# Tuning a minibinder against an ABM domain-containing protein

Our target is an ABM domain-containing protein from Nitrososphaerota: MSKPDKTVKKFFVMLFSGKISEAEKILERLKKSLSDEKEKGYYDALYGIYYAYVNDDYESFVYKLWTNQDFRKQRKKLAEEFRKMAESPFTINPSFYRAWSDFLNMLPELPQPHKLSQKESS

Our starting design is a 65-residue minibinder: EEEEEEEEEIKIKLAMLKYSLRYLKKNFGFSKKELELLVNIFKDENPEIDEDAIADVVEEVLEED

This is the structural model for those sequences.
């Protein structure tokens, strides 16, 4: 099951479209469905993306994916690196890194973040 | 003895945390706040590990710039 869940994609679409209340409802649903010990890290990564976005963490990796051209150019390479981390025996939370890999692979299908669309109108 | 096994397991977990934080910082450019969130997750999952030992690992990673 390497394909990301449809619900997870909907979460990202709502979040970056500026529909924060809807994204939060989906995230709460995902918290319950990802409560298993092996899947909790997946939820933690989704929460981290949500947190960085709604709190305007301009130094975040999440933010750099949209604001820094070098990070955008390396998207596929970075997704592969997260996949490798998820498979490493030295990884303390494999599902955390799997979620980041899924997020990066979804990026081309996600809307441009509502917070950033006004800055990049030039 | 069981105490020695627990101490060794804790050392391994701390080494794995250090590796993960270093890798995320250097290869992905995770922010301090993003790394701190991961540290908080680690603390919640490992309440038996001394927070001062965790703080030492975090300090080492942040100073390696």
């Amino acid at each position: 099951m390497s394909k990301p869940d449809k619900t997870v994609k909907k979460f990202f679409v709502m979040l970056f479209s500026g529909k924060i209340s809807e994204a939060e409802k989906i995230l709460e649903r995902l918290k319950k469905s990802l409560s298993d010990e092996k899947e909790k890290g997946y939820y933690d990564a989704l929460y981290g993306i949500y947190y960085a976005y709604v709190n305007d963490d301009y130094e975040s990796f999440v933010y750099k994916l949209w604001t820094n051209q070098d990070f955008r150019k390396q998207r596929k390479k970075l997704a592969e690196e997260f996949r490798k981390m998820a498979e490493s025996p030295f990884t303390i939370n494999p599902s955390f890194y799997r979620a980041w890999s899924d997020f990066l692979n979804m990026l081309p299908e996600l809307p441009q973040p509502h917070k950033l669309s006004q800055k990049e109108s030039s | 003895e069981e105490e020695e096994e627990e101490e060794e397991e804790i050392k391994i977990k701390l080494a794995m945390l250090k590796y993960s934080l270093r890798y995320l910082k250097k290869n992905f450019g995770f922010s301090k706040k993003e790394l701190e969130l991961l540290v908080n997750i680690f603390k919640d999952e490992n309440p038996e590990i001394d927070e001062d030992a965790i703080a030492d690992v975090v300090e080492e990673v942040l100073e390696e710039d």

Let's look at the site. The binder brings two helices and their connecting loop to a surface lined by the target's F61, L78, F82, M85, I92, F96, Y97 and W100. Polar target residues sit alongside, including D57, E59, S60, Q74, K77 and E81.

Every structure and binding outcome here is computed, and would take experiments to confirm. Changes always refer to the binder, and each variant is built on and compared with the best design so far, which we'll call the template.

## 1. Y23H and N27L

With Y23H and N27L, both in the first helix, the predicted interface is about as good as the template's. Y23 hydrogen-bonds to the target's E81 and rests on M85, while histidine makes no lasting contact. Position 27 only grazes target L78 either way. The tyrosine's contacts may be dispensable, unless the leucine compensates.

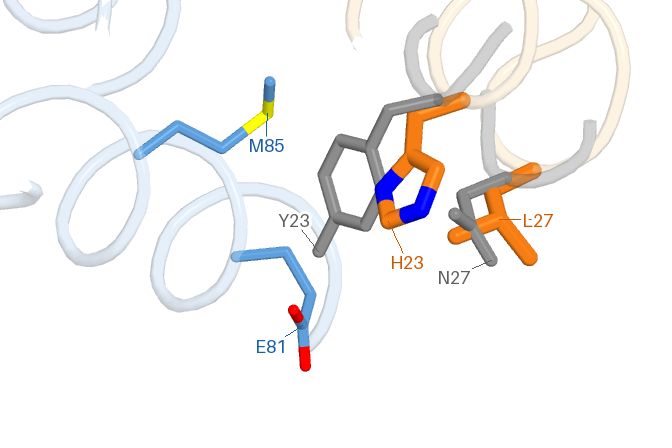
Y23H and N27L near target E81 and M85, with old side chains gray, new ones orange and target residues blue. Here and below, any dashes link polar atoms that lie close in one sampled model; the description keeps to bonds found in a majority of the models.

## 2. E34N

Here's what E34N does: it sharply lowers predicted affinity. From the second helix, E34 lies against target S60 and F61 and hydrogen-bonds to the backbone of F61 and V62. Asparagine is shorter and neutral, so it may fail to reproduce those bonds. No reliable bound pose emerges.

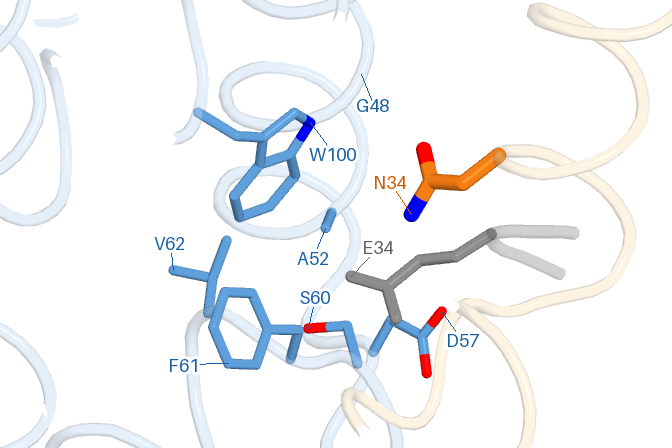
E34N beside target D57, S60, F61 and V62.

## 3. E34S

The E34S variant is predicted to perform far worse than the template. Again, there is no dependable pose. Serine can hydrogen-bond, but it is probably too short to reach the backbone that glutamate holds.

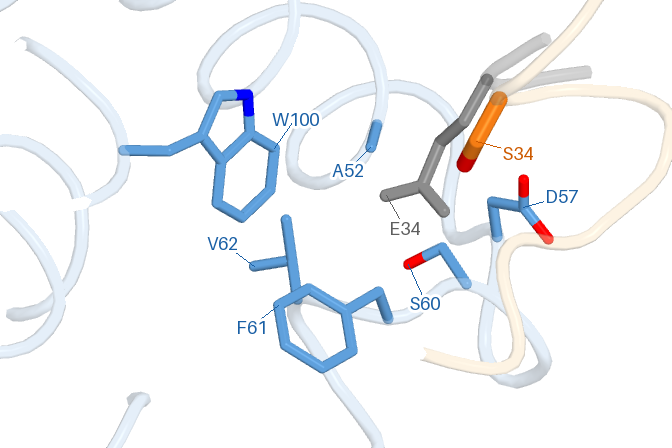
E34S with target S60, F61, V62 and W100.

## 4. F42L and E45T

For F42L with E45T, in the second helix, modelled binding roughly equals the template's. F42 leans on target I92, which the smaller leucine only brushes. Position 45 stays marginal, skimming target N93 and now also target E37. The binder's E34 loses its bond to V62, yet none of this adds up to a clear cost.

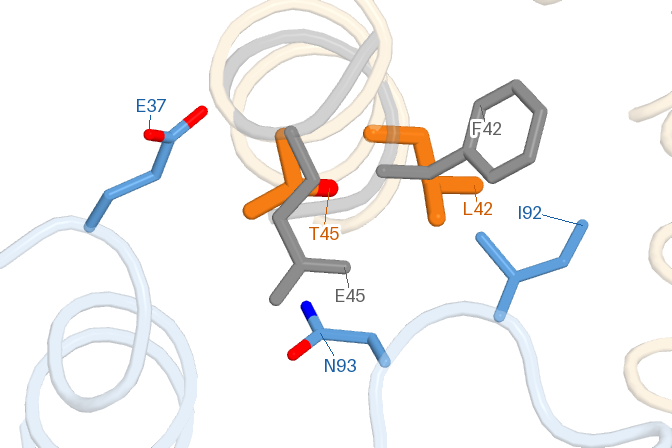
F42L and E45T near target E37, I92 and N93, with the old binder laid onto the new pose.

## 5. S31F

S31F brings a steep drop in predicted affinity. In the binder's loop, S31 hydrogen-bonds to target D57 and nestles against E59 and S60. Phenylalanine removes the hydroxyl and probably crowds this polar corner, and the binder's placement becomes uncertain.

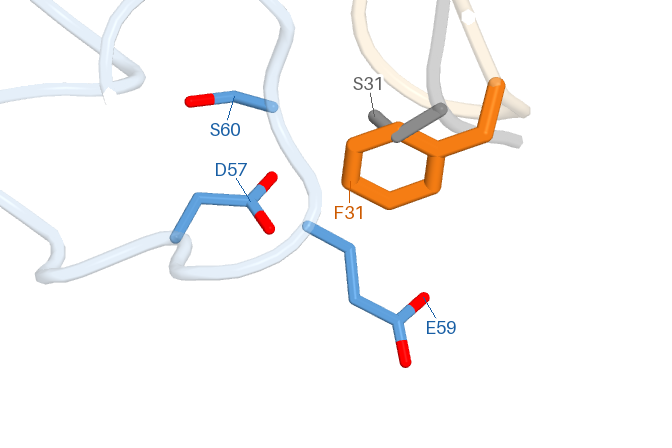
S31F with target D57, E59 and S60.

## 6. N27R and F28M

The variant with N27R and F28M is predicted to outperform the template. At the end of the first helix, N27 hardly reaches target L78. Arginine extends to a hydrogen bond with Q74 and a salt bridge with E81, despite the like charge of K77 nearby. M28 keeps phenylalanine's contacts with F61, L78 and F82, but leaves E81. The binder's E34 also loses its V62 bond.

The arginine is a tempting explanation, but the changes arrive together. Both go into the template.

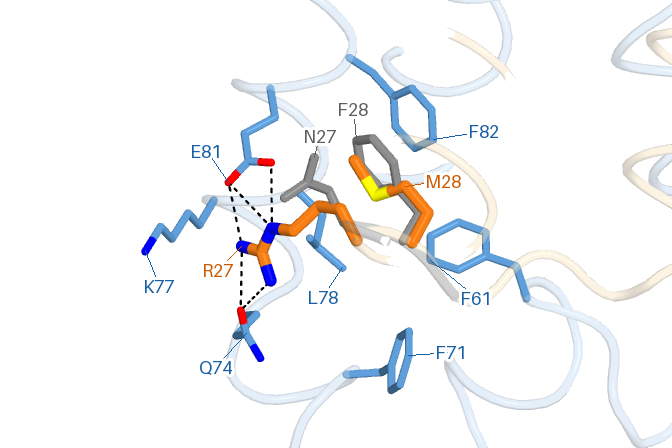
N27R and F28M among target F61, Q74, K77, L78, E81 and F82.

## 7. R27E and E34D

With R27E and E34D, the predicted interface is worse than the template's. Reversing the charge at 27 removes the links to target Q74 and E81, leaving a faint touch on L78. D34 keeps the F61 backbone bond, but stops packing against that residue and sits close to the negative D57. The binder's M28 also slips off F61. Either change could be responsible.

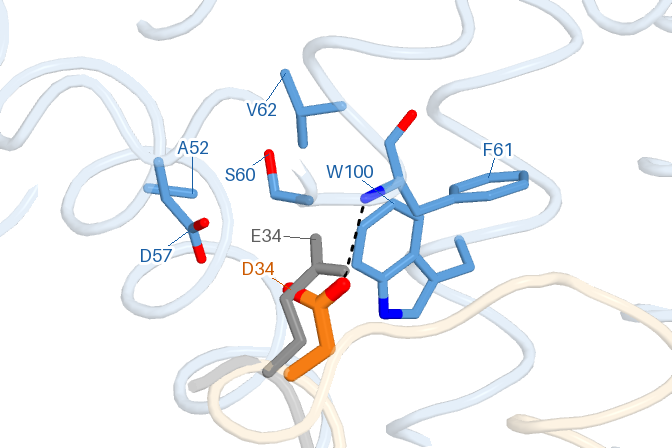
E34D near target D57, S60, F61 and V62.

## 8. Y23Q and F30Q

Together, Y23Q and F30Q greatly lower predicted affinity, leaving no trustworthy pose. Y23 meets target E81 and M85, while the loop's F30 sits against F61, F82 and W100. Polar glutamine seems a poor partner for those aromatic rings, though we can't separate the two changes.

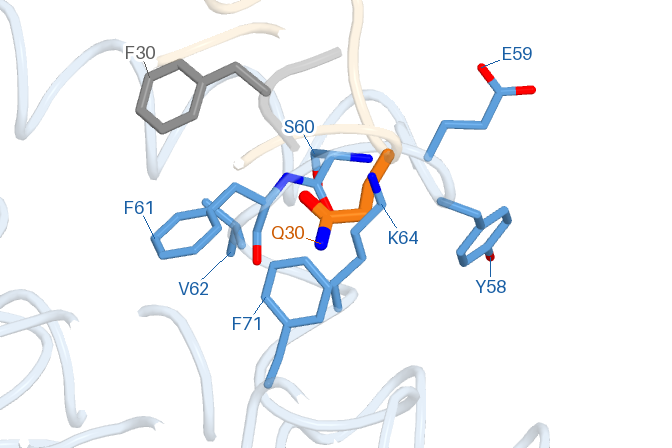
F30Q near target S60, F61 and V62, with the variant laid onto the earlier design's pose.

## 9. L24R and E34D

The L24R and E34D variant fares far worse than the template in the prediction. L24, in the first helix, rests on target F82 and Y97, so arginine would put a charge into hydrophobic surroundings. E34D shortens the side chain holding the F61 backbone. No clear pose remains, and since variant 7 kept one with D34, suspicion falls on the arginine or the combination.

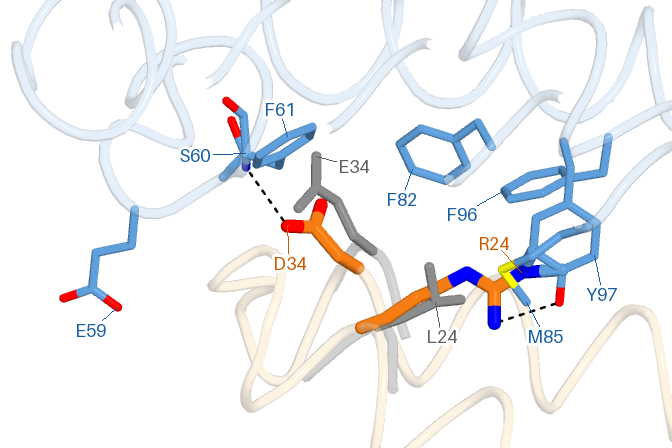
L24R and E34D with target S60, F61, F82 and Y97.

## 10. M16E and K33Q

For M16E with K33Q, the computed interface is comparable to the template's. In the first helix, M16 covers target F90, T91 and I92, while glutamate keeps only I92. In the second, glutamine turns a glancing contact with target D57 into a hydrogen bond and also meets Y51. Loss and gain may cancel, or both may be small. We keep the template.

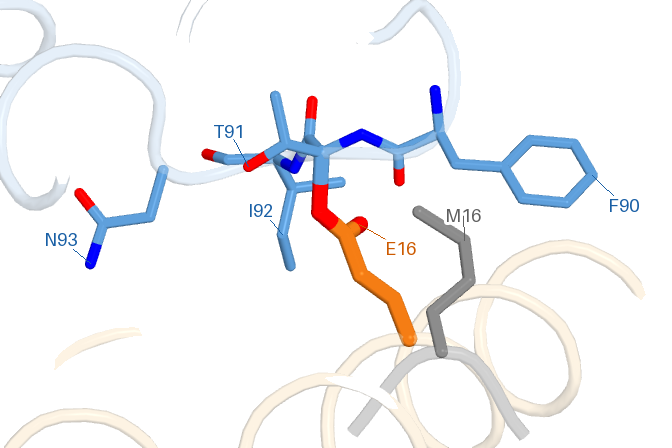
M16E beside target F90, T91, I92 and N93.

## 11. E34L

E34L cuts predicted affinity heavily, and no convincing pose is found. Leucine offers bulk, but its side chain cannot hydrogen-bond to the backbone of target F61. Packing alone appears insufficient here.

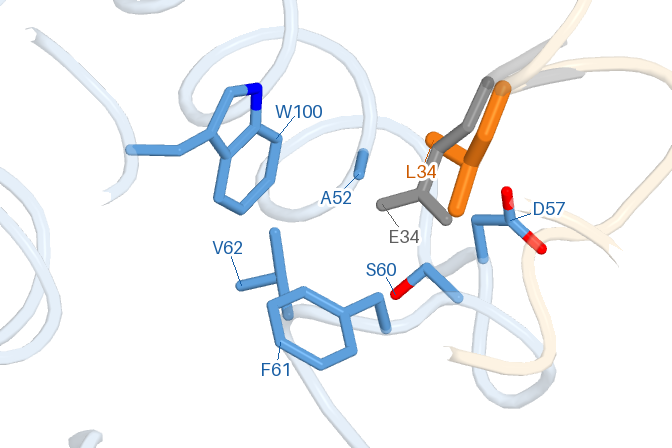
E34L near target S60, F61 and V62, with the variant laid onto the earlier design's pose.

## 12. M28L and E34R

The variant carrying M28L and E34R is expected to perform much worse than the template. Leucine puts a branched side chain where methionine meets target F61, L78 and F82. Arginine replaces the hydrogen-bond acceptor at 34 with a large, positive donor. The pose is unresolved, and our earlier results make position 34 the likelier cause.

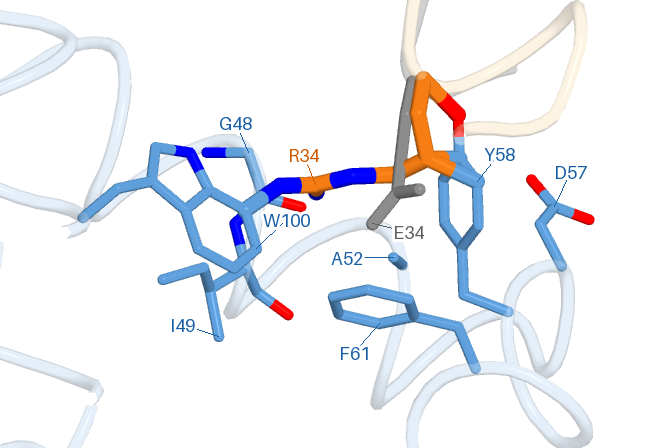
E34R among target A52, D57, F61 and W100.

## 13. L24I

With L24I, the predicted interface is worse than the template's. Isoleucine keeps target Y97 but trades F82 for M85, while the binder's Y19 loses M85 and its L37 gains Y51. Leucine and isoleucine are the same size, so branching closer to the backbone probably fits less well.

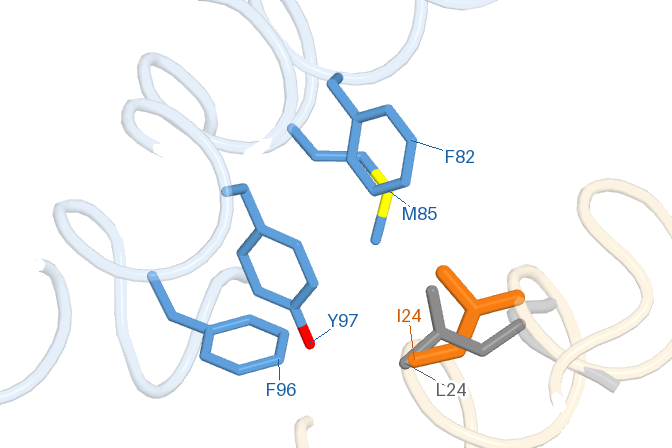
L24I with target F82, M85, F96 and Y97.

## 14. Y23V and F30A

Y23V with F30A weakens predicted binding severely, and the binder finds no settled position. Valine replaces the ring beside target E81 and M85, and alanine likely leaves a gap against F61, F82 and W100. Because variant 1 tolerates losing the tyrosine's contacts, F30 looks like the greater loss, though it is never changed alone.

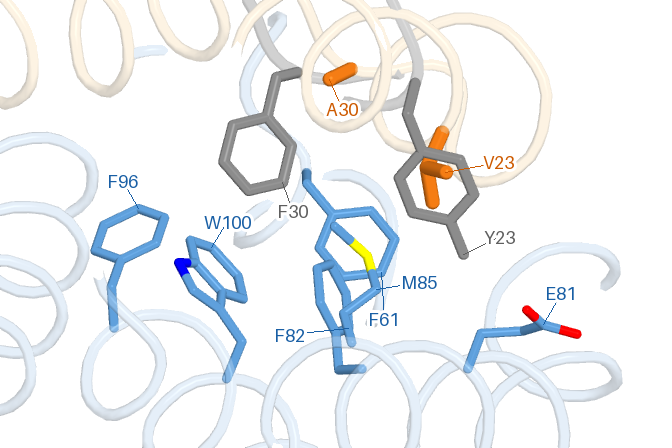
Y23V and F30A near target F61, E81, F82, M85 and W100.

## 15. S20E

The S20E variant is predicted to perform better than the template. In the first helix, S20 simply hydrogen-bonds to target Y97. Glutamate keeps that bond, adds one to the I92 backbone, and lies along M85, T91, I92 and Y97. Elsewhere, the binder's E34 regains V62 and L37 gains G48 and F96, while Y19 leaves M85 and L24 leaves F82.

This change stands alone, so it earns the credit, probably through its longer reach. We carry E20 forward.

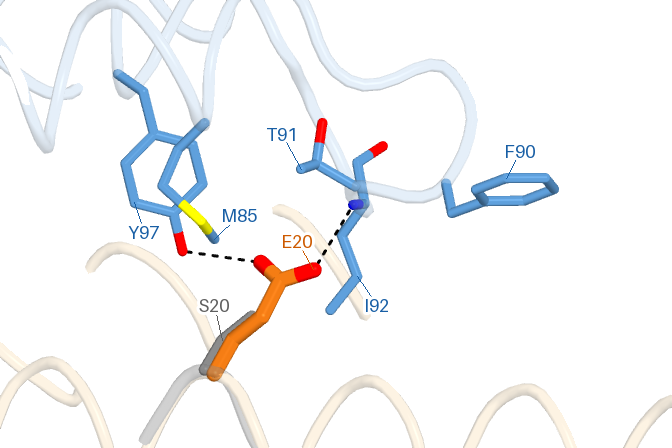
S20E among target M85, F90, T91, I92 and Y97.

## 16. L37T and L38E

For L37T with L38E, modelled binding falls below the template's. These second-helix leucines cover target G48, I92 and F96. T37 meets Y47 instead, and E38 keeps only F96. The first helix's contacts shift too, with L17 leaving I92 and Y23 losing its E81 bond. Polar side chains seem ill-suited to this largely hydrophobic stretch.

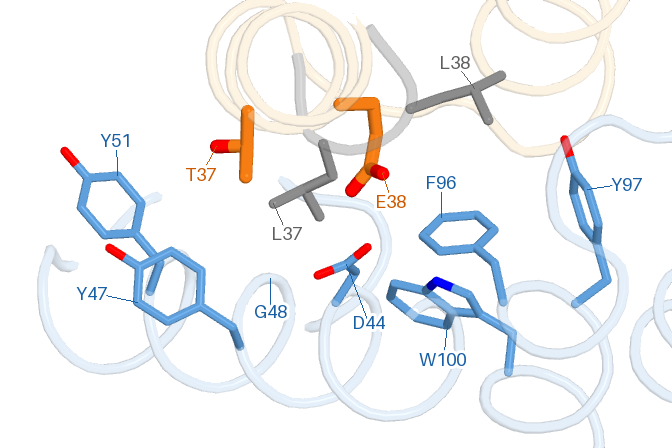
L37T and L38E near target Y47, G48 and F96.

## 17. Y23F and E45Q

Y23F and E45Q together raise predicted affinity. Without its hydroxyl, the ring at 23 gives up the bond to target E81 and settles against F82 and Y97 as well as M85. E45 hydrogen-bonds to target N93 in this template. Glutamine keeps that bond and adds one to the I92 backbone, plausibly because its amide can donate as well as accept. Either could explain the gain, and both join the template.

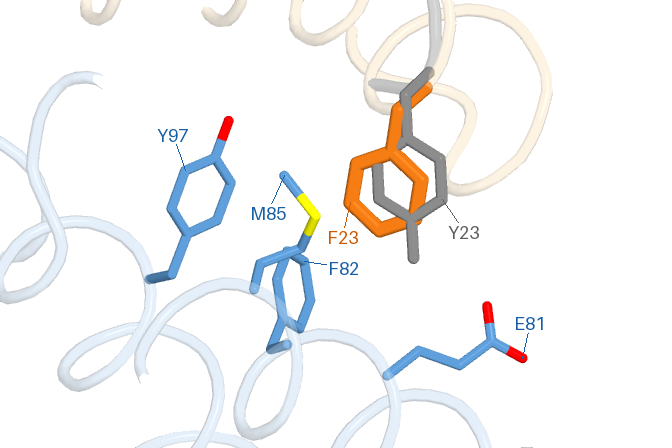
Y23F with target E81, F82, M85 and Y97.

## 18. L38F and I41L

The L38F and I41L variant is predicted to trail the template. F38 keeps target F96 but loses I92. L41 keeps target D44 but loses N93 and F96. The binder's L37 also comes away from G48 and F96, despite some new contacts along the first helix. Both replacements are hydrophobic, which suggests that shape matters here too.

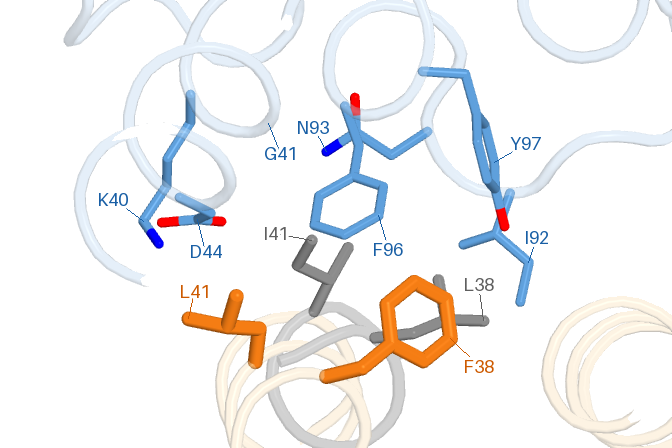
L38F and I41L near target D44, I92, N93 and F96.

## What this target wants

The best design is variant 17, carrying S20E, Y23F, N27R, F28M and E45Q. It has a confidently modelled interface and is predicted to bind far better than our starting point.

Here is its sequence: EEEEEEEEEIKIKLAMLKYELRFLKKRMGFSKKELELLVNIFKDQNPEIDEDAIADVVEEVLEED

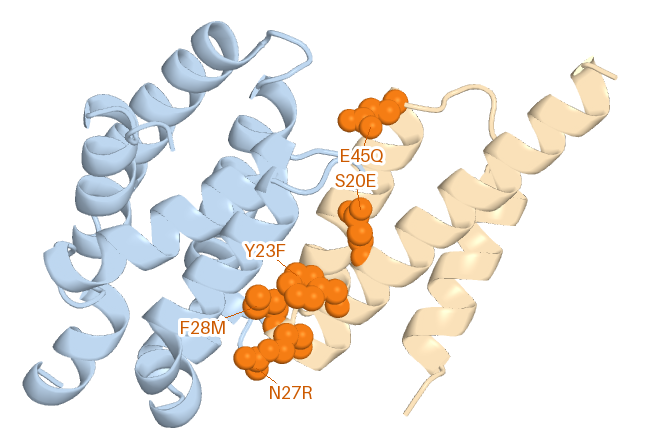
The whole final complex, with the target pale blue, the binder pale orange and side chains that differ from the start as orange spheres.

So what do the predictions favor? First, polar anchors with the right reach: binder E34 at the target's F61 and V62 backbone, small S31 at D57, and E20 at I92 and Y97. Binder R27, facing Q74 and E81, and Q45, facing I92 and N93, also look useful, although each arrives with a partner change.

Second, they favor well-fitted hydrophobic side chains. Binder F23, L24, M28 and F30 cover the patch formed by target F61, L78, F82, M85, Y97 and W100, while L37, L38 and I41 gather around target F96. Binder positions 16, 33 and 42 seem more forgiving, judging from paired changes.

Finally, the predictions argue against replacing E34, adding bulk at 31 or losing the ring at 30. They also discourage polar or charged side chains at 24, 37 and 38, and even a swap as modest as L24I is predicted to cost affinity.